Engineer: The target is a DUF218 domain-containing protein from Paracoccaceae, possibly just one domain of it. What is the site like?

Analyst: It spans two helical stretches and nearby loops, mixing small and hydrophobic residues with an arginine and a serine. Every structure and outcome here is a computed prediction, with no binding measurements behind it.

Engineer: The target sequence is: MTPYVIVLGAAVWPGGVASPTLARRASHAAALALQTGGTVITTGGLGKHPPTEAAVAAAICAGLGVPGDRILTEVLSTTTYENLANAKRLMPAGATAVIVTDYYHLPRARLTAWALGINATGSFPRGGLRQTPLHRHLRQVLREALALPVYAVRLALGRHPKD

The starting nanobody is: EVQLVESGGGLVQPGGSLRLSCAASGFTIEYAFMSWVRQAPGKGLEWIGRIFFDSPPLYNPSLQSLVTISRDNSKNTLYLQMNSLRAEDTATYYCARYLVYKGGFDYWGQGTTVTVSS

A model of the two together, with the target as the first chain:
Amino acid sequence: MTPYVIVLGAAVWPGGVASPTLARRASHAAALALQTGGTVITTGGLGKHPPTEAAVAAAICAGLGVPGDRILTEVLSTTTYENLANAKRLMPAGATAVIVTDYYHLPRARLTAWALGINATGSFPRGGLRQTPLHRHLRQVLREALALPVYAVRLALGRHPKD
Amino acid sequence: EVQLVESGGGLVQPGGSLRLSCAASGFTIEYAFMSWVRQAPGKGLEWIGRIFFDSPPLYNPSLQSLVTISRDNSKNTLYLQMNSLRAEDTATYYCARYLVYKGGFDYWGQGTTVTVSS
Repeated sequence: MTPYVIVLGAAVWPGGVASPTLARRASHAAALALQTGGTVITTGGLGKHPPTEAAVAAAICAGLGVPGDRILTEVLSTTTYENLANAKRLMPAGATAVIVTDYYHLPRARLTAWALGINATGSFPRGGLRQTPLHRHLRQVLREALALPVYAVRLALGRHPKD
Repeated sequence: EVQLVESGGGLVQPGGSLRLSCAASGFTIEYAFMSWVRQAPGKGLEWIGRIFFDSPPLYNPSLQSLVTISRDNSKNTLYLQMNSLRAEDTATYYCARYLVYKGGFDYWGQGTTVTVSS
């Protein structure tokens, strides 16, 4: 069975323009879906600027050639937990997935998928990594390393973690 | 403020080559769908191709052997290389940002005119 590709949302800038993070994630998800024949699930609701993150990501995937019948959108989620829980509802029972997000976020995303019973691997876009200053890499890694134990405790307690 | 400024147009002899530039400001062109579009005198708009992030450029099939789209991210500048130019390539050439969510171009440059003539 071909895996679903779940792309986690990121900021939409004014005028409906994808942030670089969202553009990288959506582009990577589109490439995976085109290679495998898989269905993309775009996730993420309304942030500071319309439209929803999922809608912008879906438009990018379509613009890169993913057929419309292989793109599903989930537009209500605002957290990592909600992204994955809502994406799971769009998948048939027993389906596998690849979660697309940035490398530093994958541990928390995969932990959340595991807690939700989603059979998932992770994948991250590699574009722009060399151009990103080291201090930004370290900041993101440290932020996620500090957040991960808190997220794990909340998941173990049955609470819906906030990002 | 988003601005797109084309340059590099002019008079060129048949068989010649020309490289057009489009300097962008107010946004980062790497993460936008950027296109070249041309309009010959008295004709409609003809889409040439587009470039986005790390995806290969996509071209109008009727033009793909004649043109190459590239980008210099450090200069936030889009390029159109045209080779073996013919009289029918005489047109005003525009760069434009395509907003995939709305399915249209939201910003256009003023254009640069290319004339292919003896």

Numbering is sequential along each chain, without an antibody scheme. What does the binder substitution phenylalanine 52 to leucine do?

Analyst: Phe52, in CDR2, rests against the target's Ala23, Ile60 and Leu64. Predicted affinity is far lower with leucine, and no reliable pose emerges. The smaller side chain probably cannot cover this hydrophobic patch as the ring does.

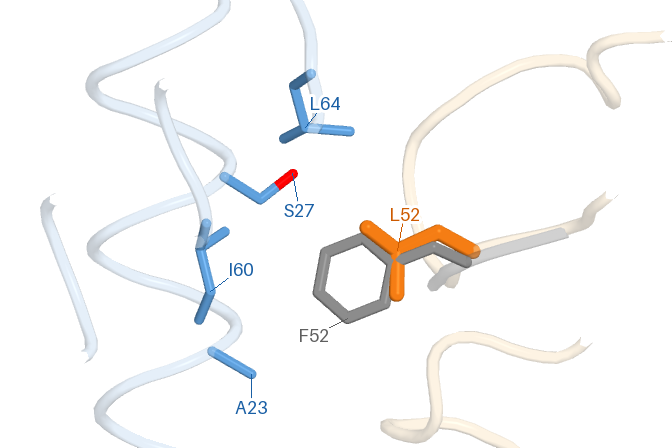
Phenylalanine 52 to leucine, overlaid on the earlier pose, with the old side chain gray, the new one orange, and target Ala23, Ser27, Ile60 and Leu64 blue. Dashes in these pictures mark polar contacts in a single prediction; the description keeps to bonds found in a majority of the models.

Engineer: What about phenylalanine 52 to tryptophan with phenylalanine 53 to isoleucine?

Analyst: Phe52 covers that patch, while its neighbor Phe53 meets target Arg24, Ser27 and Gly127. This mutant is a much poorer predicted binder and cannot be placed with confidence. Tryptophan may be too bulky, or the ring at 53 may be missed; the pair leaves that open.

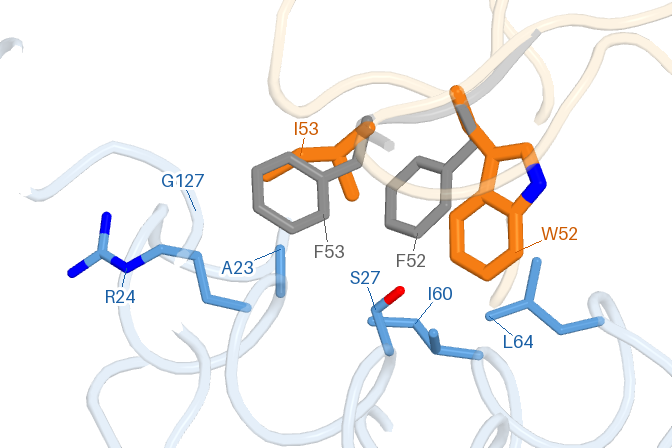
Phenylalanine 52 to tryptophan and phenylalanine 53 to isoleucine, overlaid on the earlier pose near target Arg24, Ser27, Ile60 and Leu64.

Engineer: And tyrosine 31 to phenylalanine with phenylalanine 53 to tyrosine?

Analyst: Tyr31, in CDR1, lies against target Pro20 and Ala23, and Phe53 has the contacts just described. The predicted effect is positive, so both substitutions enter the baseline, the best design so far. Phe31 keeps both partners and adds target Arg24, while Tyr53 retains Arg24 and Ser27 but loses Gly127. A hydroxyl may suit those polar neighbors, though this mutant alone cannot assign credit.

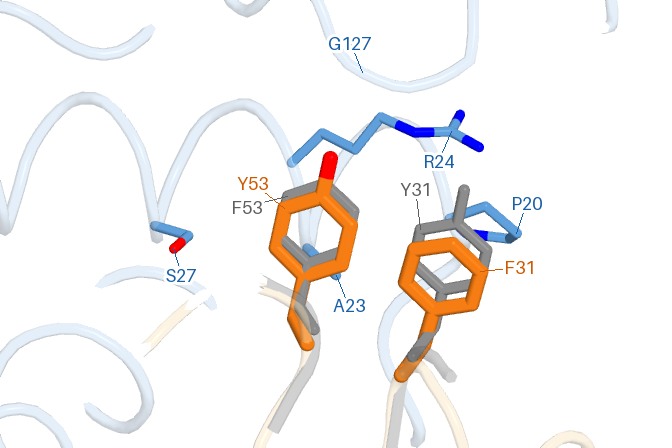
Tyrosine 31 to phenylalanine and phenylalanine 53 to tyrosine, with target Pro20, Ala23, Arg24 and Ser27.

Engineer: How does phenylalanine 31 to methionine fare?

Analyst: The ring spans target Pro20, Ala23 and Arg24. With methionine, predicted affinity is much lower. Only the Pro20 contact survives, suggesting that a flexible chain cannot replace a broad, flat face against this helix.

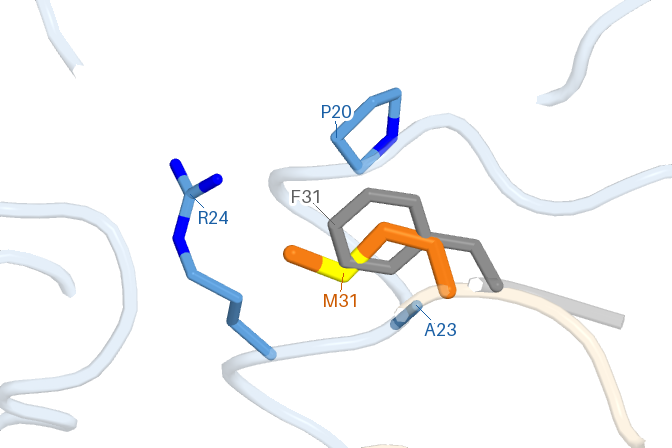
Phenylalanine 31 to methionine, with target Pro20, Ala23 and Arg24.

Engineer: Phenylalanine 33 to valine?

Analyst: Phe33, also in CDR1, covers target Ile60, Gly63 and Leu64. The predicted effect is strongly negative, leaving no dependable pose. Valine is hydrophobic but probably too short to reach across that surface.

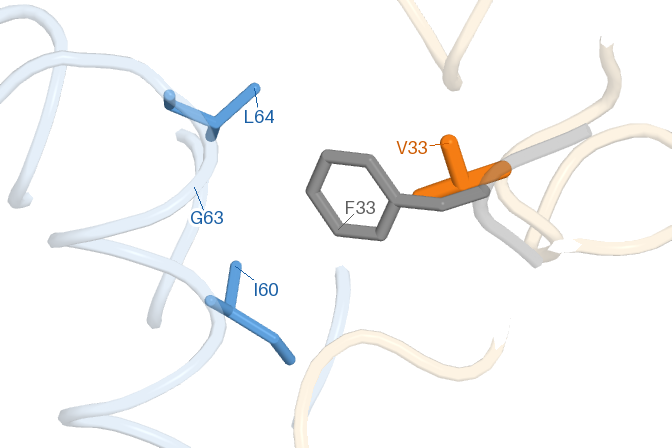
Phenylalanine 33 to valine, with target Ile60, Gly63 and Leu64.

Engineer: What happens with arginine 97 to aspartate, in CDR3?

Analyst: Arg97 only grazes target Val17. The mutant is a far poorer predicted binder. Asp97 makes no lasting target contact, and so small a loss does not explain the result. Arginine may help shape the binder's loop.

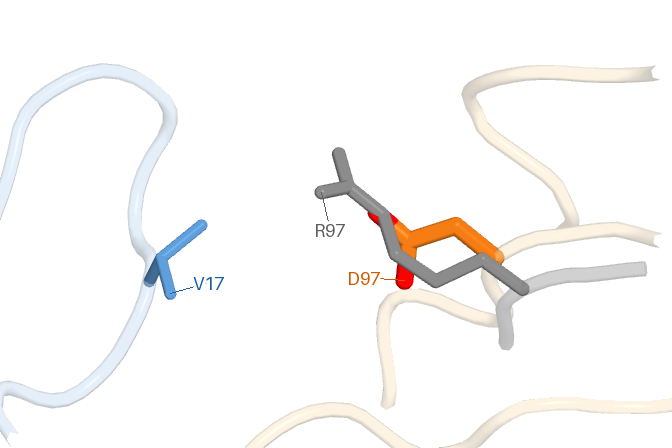
Arginine 97 to aspartate, with target Val17.

Engineer: How about arginine 50 to lysine with tyrosine 53 to histidine?

Analyst: Arg50, in CDR2, hydrogen-bonds to the backbone of target Gly63, and Tyr53 leans on target Arg24 and Ser27. Predicted affinity is lower. Lys50 preserves the bond, but His53 contacts only Arg24. Elsewhere, binder Phe52 picks up target Ala23, a contact the baseline lacks, and binder Val100 loses target Ile60. The smaller ring may contribute, but the substitutions are not separated.

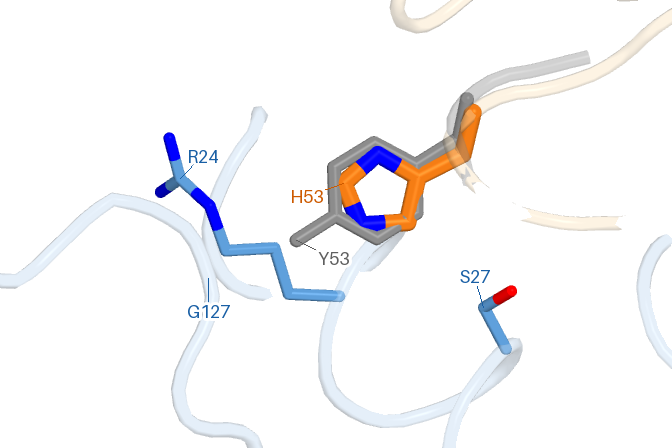
Tyrosine 53 to histidine, with target Arg24, Ser27 and Gly127.

Engineer: And phenylalanine 33 to tyrosine?

Analyst: That adds a hydroxyl to the ring over target Ile60, Gly63 and Leu64. Predicted affinity comes out far lower, with no trustworthy placement. This nonpolar patch may offer the hydroxyl neither room nor a suitable hydrogen-bond partner.

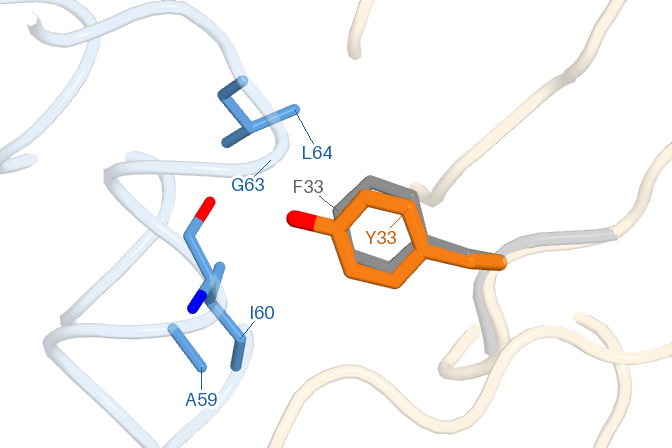
Phenylalanine 33 to tyrosine, overlaid on the earlier pose near target Ala59, Ile60, Gly63 and Leu64.

Engineer: What does tyrosine 53 to phenylalanine do alone?

Analyst: It removes the hydroxyl from the ring beside target Arg24 and Ser27. The predicted effect is negative. Phenylalanine touches both residues too, so the difference probably lies in the hydroxyl's polar interactions. This isolates a benefit of Tyr53 when the binder carries Phe31.

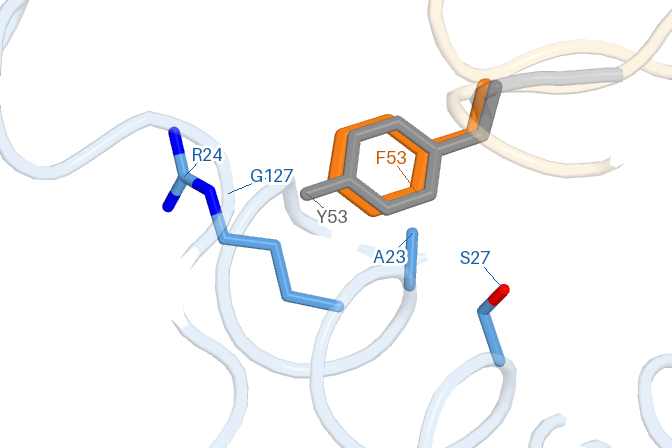
Tyrosine 53 to phenylalanine, with target Ala23, Arg24, Ser27 and Gly127.

Engineer: Phenylalanine 52 to isoleucine?

Analyst: In the baseline, Phe52 sits against target Ile60 and Leu64. Isoleucine makes a much poorer predicted binder, whose pose is uncertain. As with leucine, hydrophobicity seems insufficient without the ring's shape.

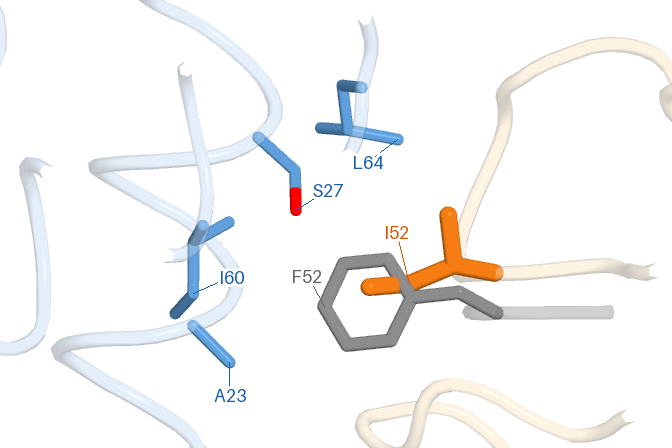
Phenylalanine 52 to isoleucine, with target Ala23, Ser27, Ile60 and Leu64.

Engineer: What about valine 100 to tryptophan?

Analyst: Val100, in CDR3, nestles against target Ala59 and Ile60. The mutant's predicted affinity is lower. Trp100 keeps Ala59 but trades Ile60 for target Gly63, perhaps because the large ring cannot settle where valine fits.

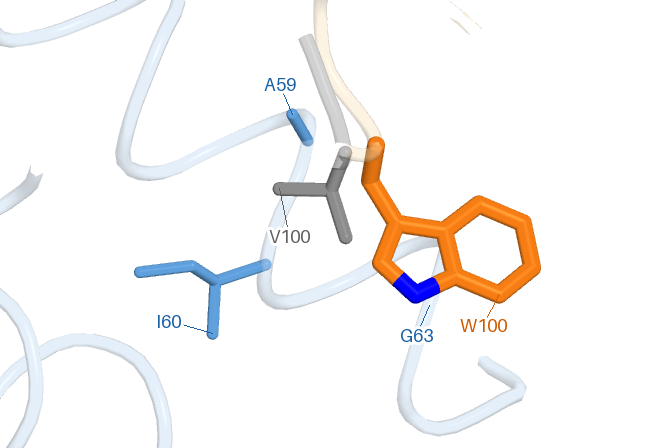
Valine 100 to tryptophan, with target Ala59, Ile60 and Gly63.

Engineer: And leucine 58 to lysine?

Analyst: Leu58, in CDR2, has no consistent contact with the target. This mutant is a better predicted binder and becomes the baseline. Lys58 has none either, so contacts do not explain the gain. A charged side chain may simply suit a position near solvent.

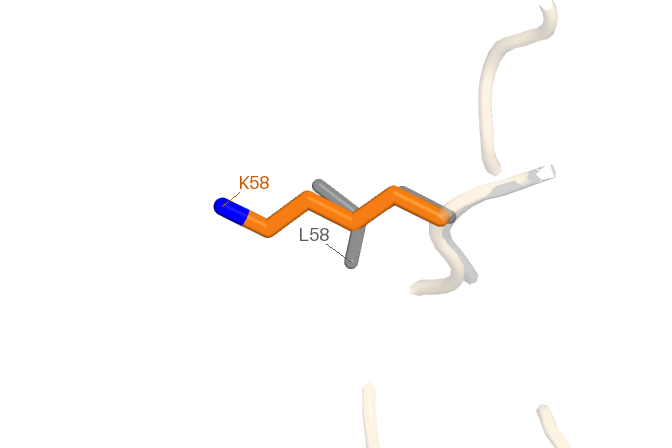
Leucine 58 to lysine, with no target residue close enough to draw.

Engineer: How do phenylalanine 52 to methionine and tyrosine 101 to glutamine fare together?

Analyst: Phe52 contacts target Ile60 and Leu64, while Tyr101, in CDR3, meets target loop residues Gly16 and Pro51. The predicted effect is large and negative. The binder adopts a different pose, with Met52 on target Pro51 and Gln101 on target Ile60. Losing two rings may remove anchors that orient it, though neither can be blamed alone.

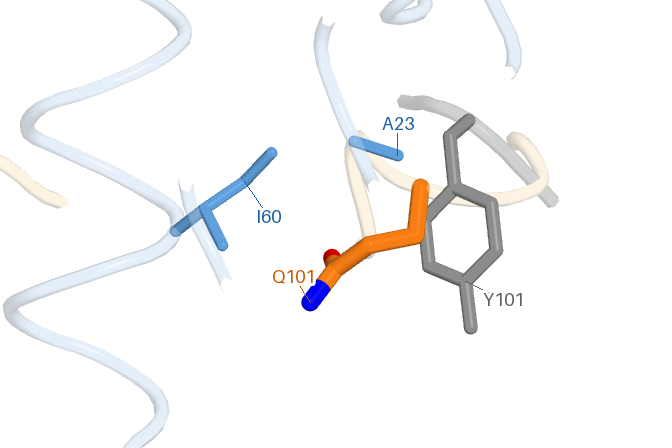
Tyrosine 101 to glutamine, with the old binder overlaid on the new pose near target Ala23 and Ile60.

Engineer: Arginine 97 to histidine with leucine 99 to phenylalanine?

Analyst: Both CDR3 residues brush a target loop, Arg97 at Val17 and Leu99 at Gly15, Gly16 and Val17. Predicted affinity is far lower. The pose shifts, with His97 skimming target Gly15 and Val17 and Phe99 reaching target Ala59. Binder Phe27, Tyr101 and Phe105 gain target Val17, Ala59 and Gly15, respectively. However, binder Asp54 loses its hydrogen bond to target Ser27, and binder Val100 leaves Ala59 and Ile60. The new contacts apparently cannot repay those losses, and each substitution's share is unknown.

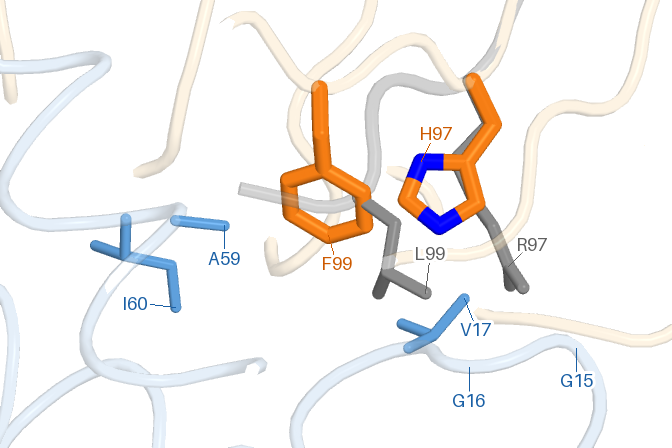
Arginine 97 to histidine and leucine 99 to phenylalanine, with the old binder overlaid on the new pose near target Gly15, Val17 and Ala59.

Engineer: What does serine 55 to alanine do?

Analyst: Ser55, in CDR2, lightly touches target Ser27 and Leu64. Predicted affinity is higher, and alanine joins the baseline. It keeps only a faint contact with Leu64. A methyl group may suit that nonpolar neighbor, but the contacts explain little.

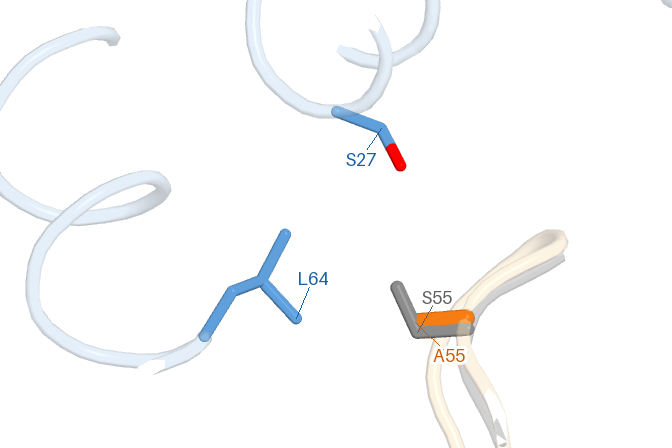
Serine 55 to alanine, with target Ser27 and Leu64.

Engineer: Which design comes out best overall?

Analyst: The one combining tyrosine 31 to phenylalanine, phenylalanine 53 to tyrosine, serine 55 to alanine and leucine 58 to lysine. It is a far better predicted binder than the start, with a confidently modelled interface in which Tyr53 also hydrogen-bonds to target Arg24.

Its sequence is: EVQLVESGGGLVQPGGSLRLSCAASGFTIEFAFMSWVRQAPGKGLEWIGRIFYDAPPKYNPSLQSLVTISRDNSKNTLYLQMNSLRAEDTATYYCARYLVYKGGFDYWGQGTTVTVSS

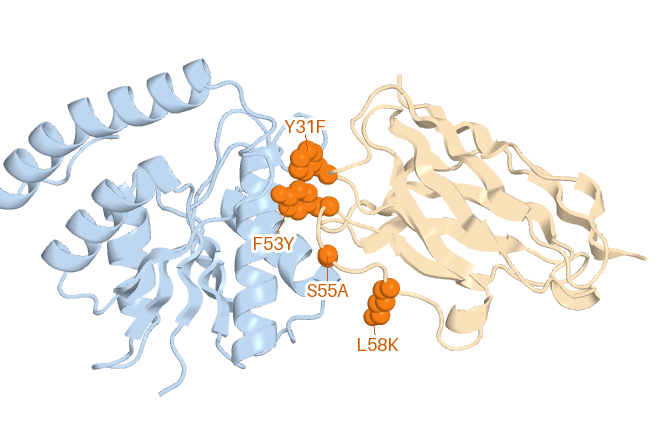
The whole final complex, with the target pale blue, the binder pale orange and the substituted side chains as orange spheres.

Engineer: So what does this target want from a binder?

Analyst: The predictions favor phenylalanines on the target's helices: binder position 31 over Pro20, Ala23 and Arg24, and positions 33 and 52 around Ile60 and Leu64. They prefer tyrosine at 53, beside target Arg24 and Ser27, and compact valine over tryptophan at 100. Binder Arg50 and Asp54 supply hydrogen bonds to target Gly63 and Ser27, and binder Tyr101 covers the loops, though no mutant isolates these three. At the margins, alanine at 55 and lysine at 58 are favored for less clear reasons. The predictions argue against non-aromatic replacements for the three phenylalanines, a hydroxyl at 33, and replacing binder Arg97, however little of the target it touches.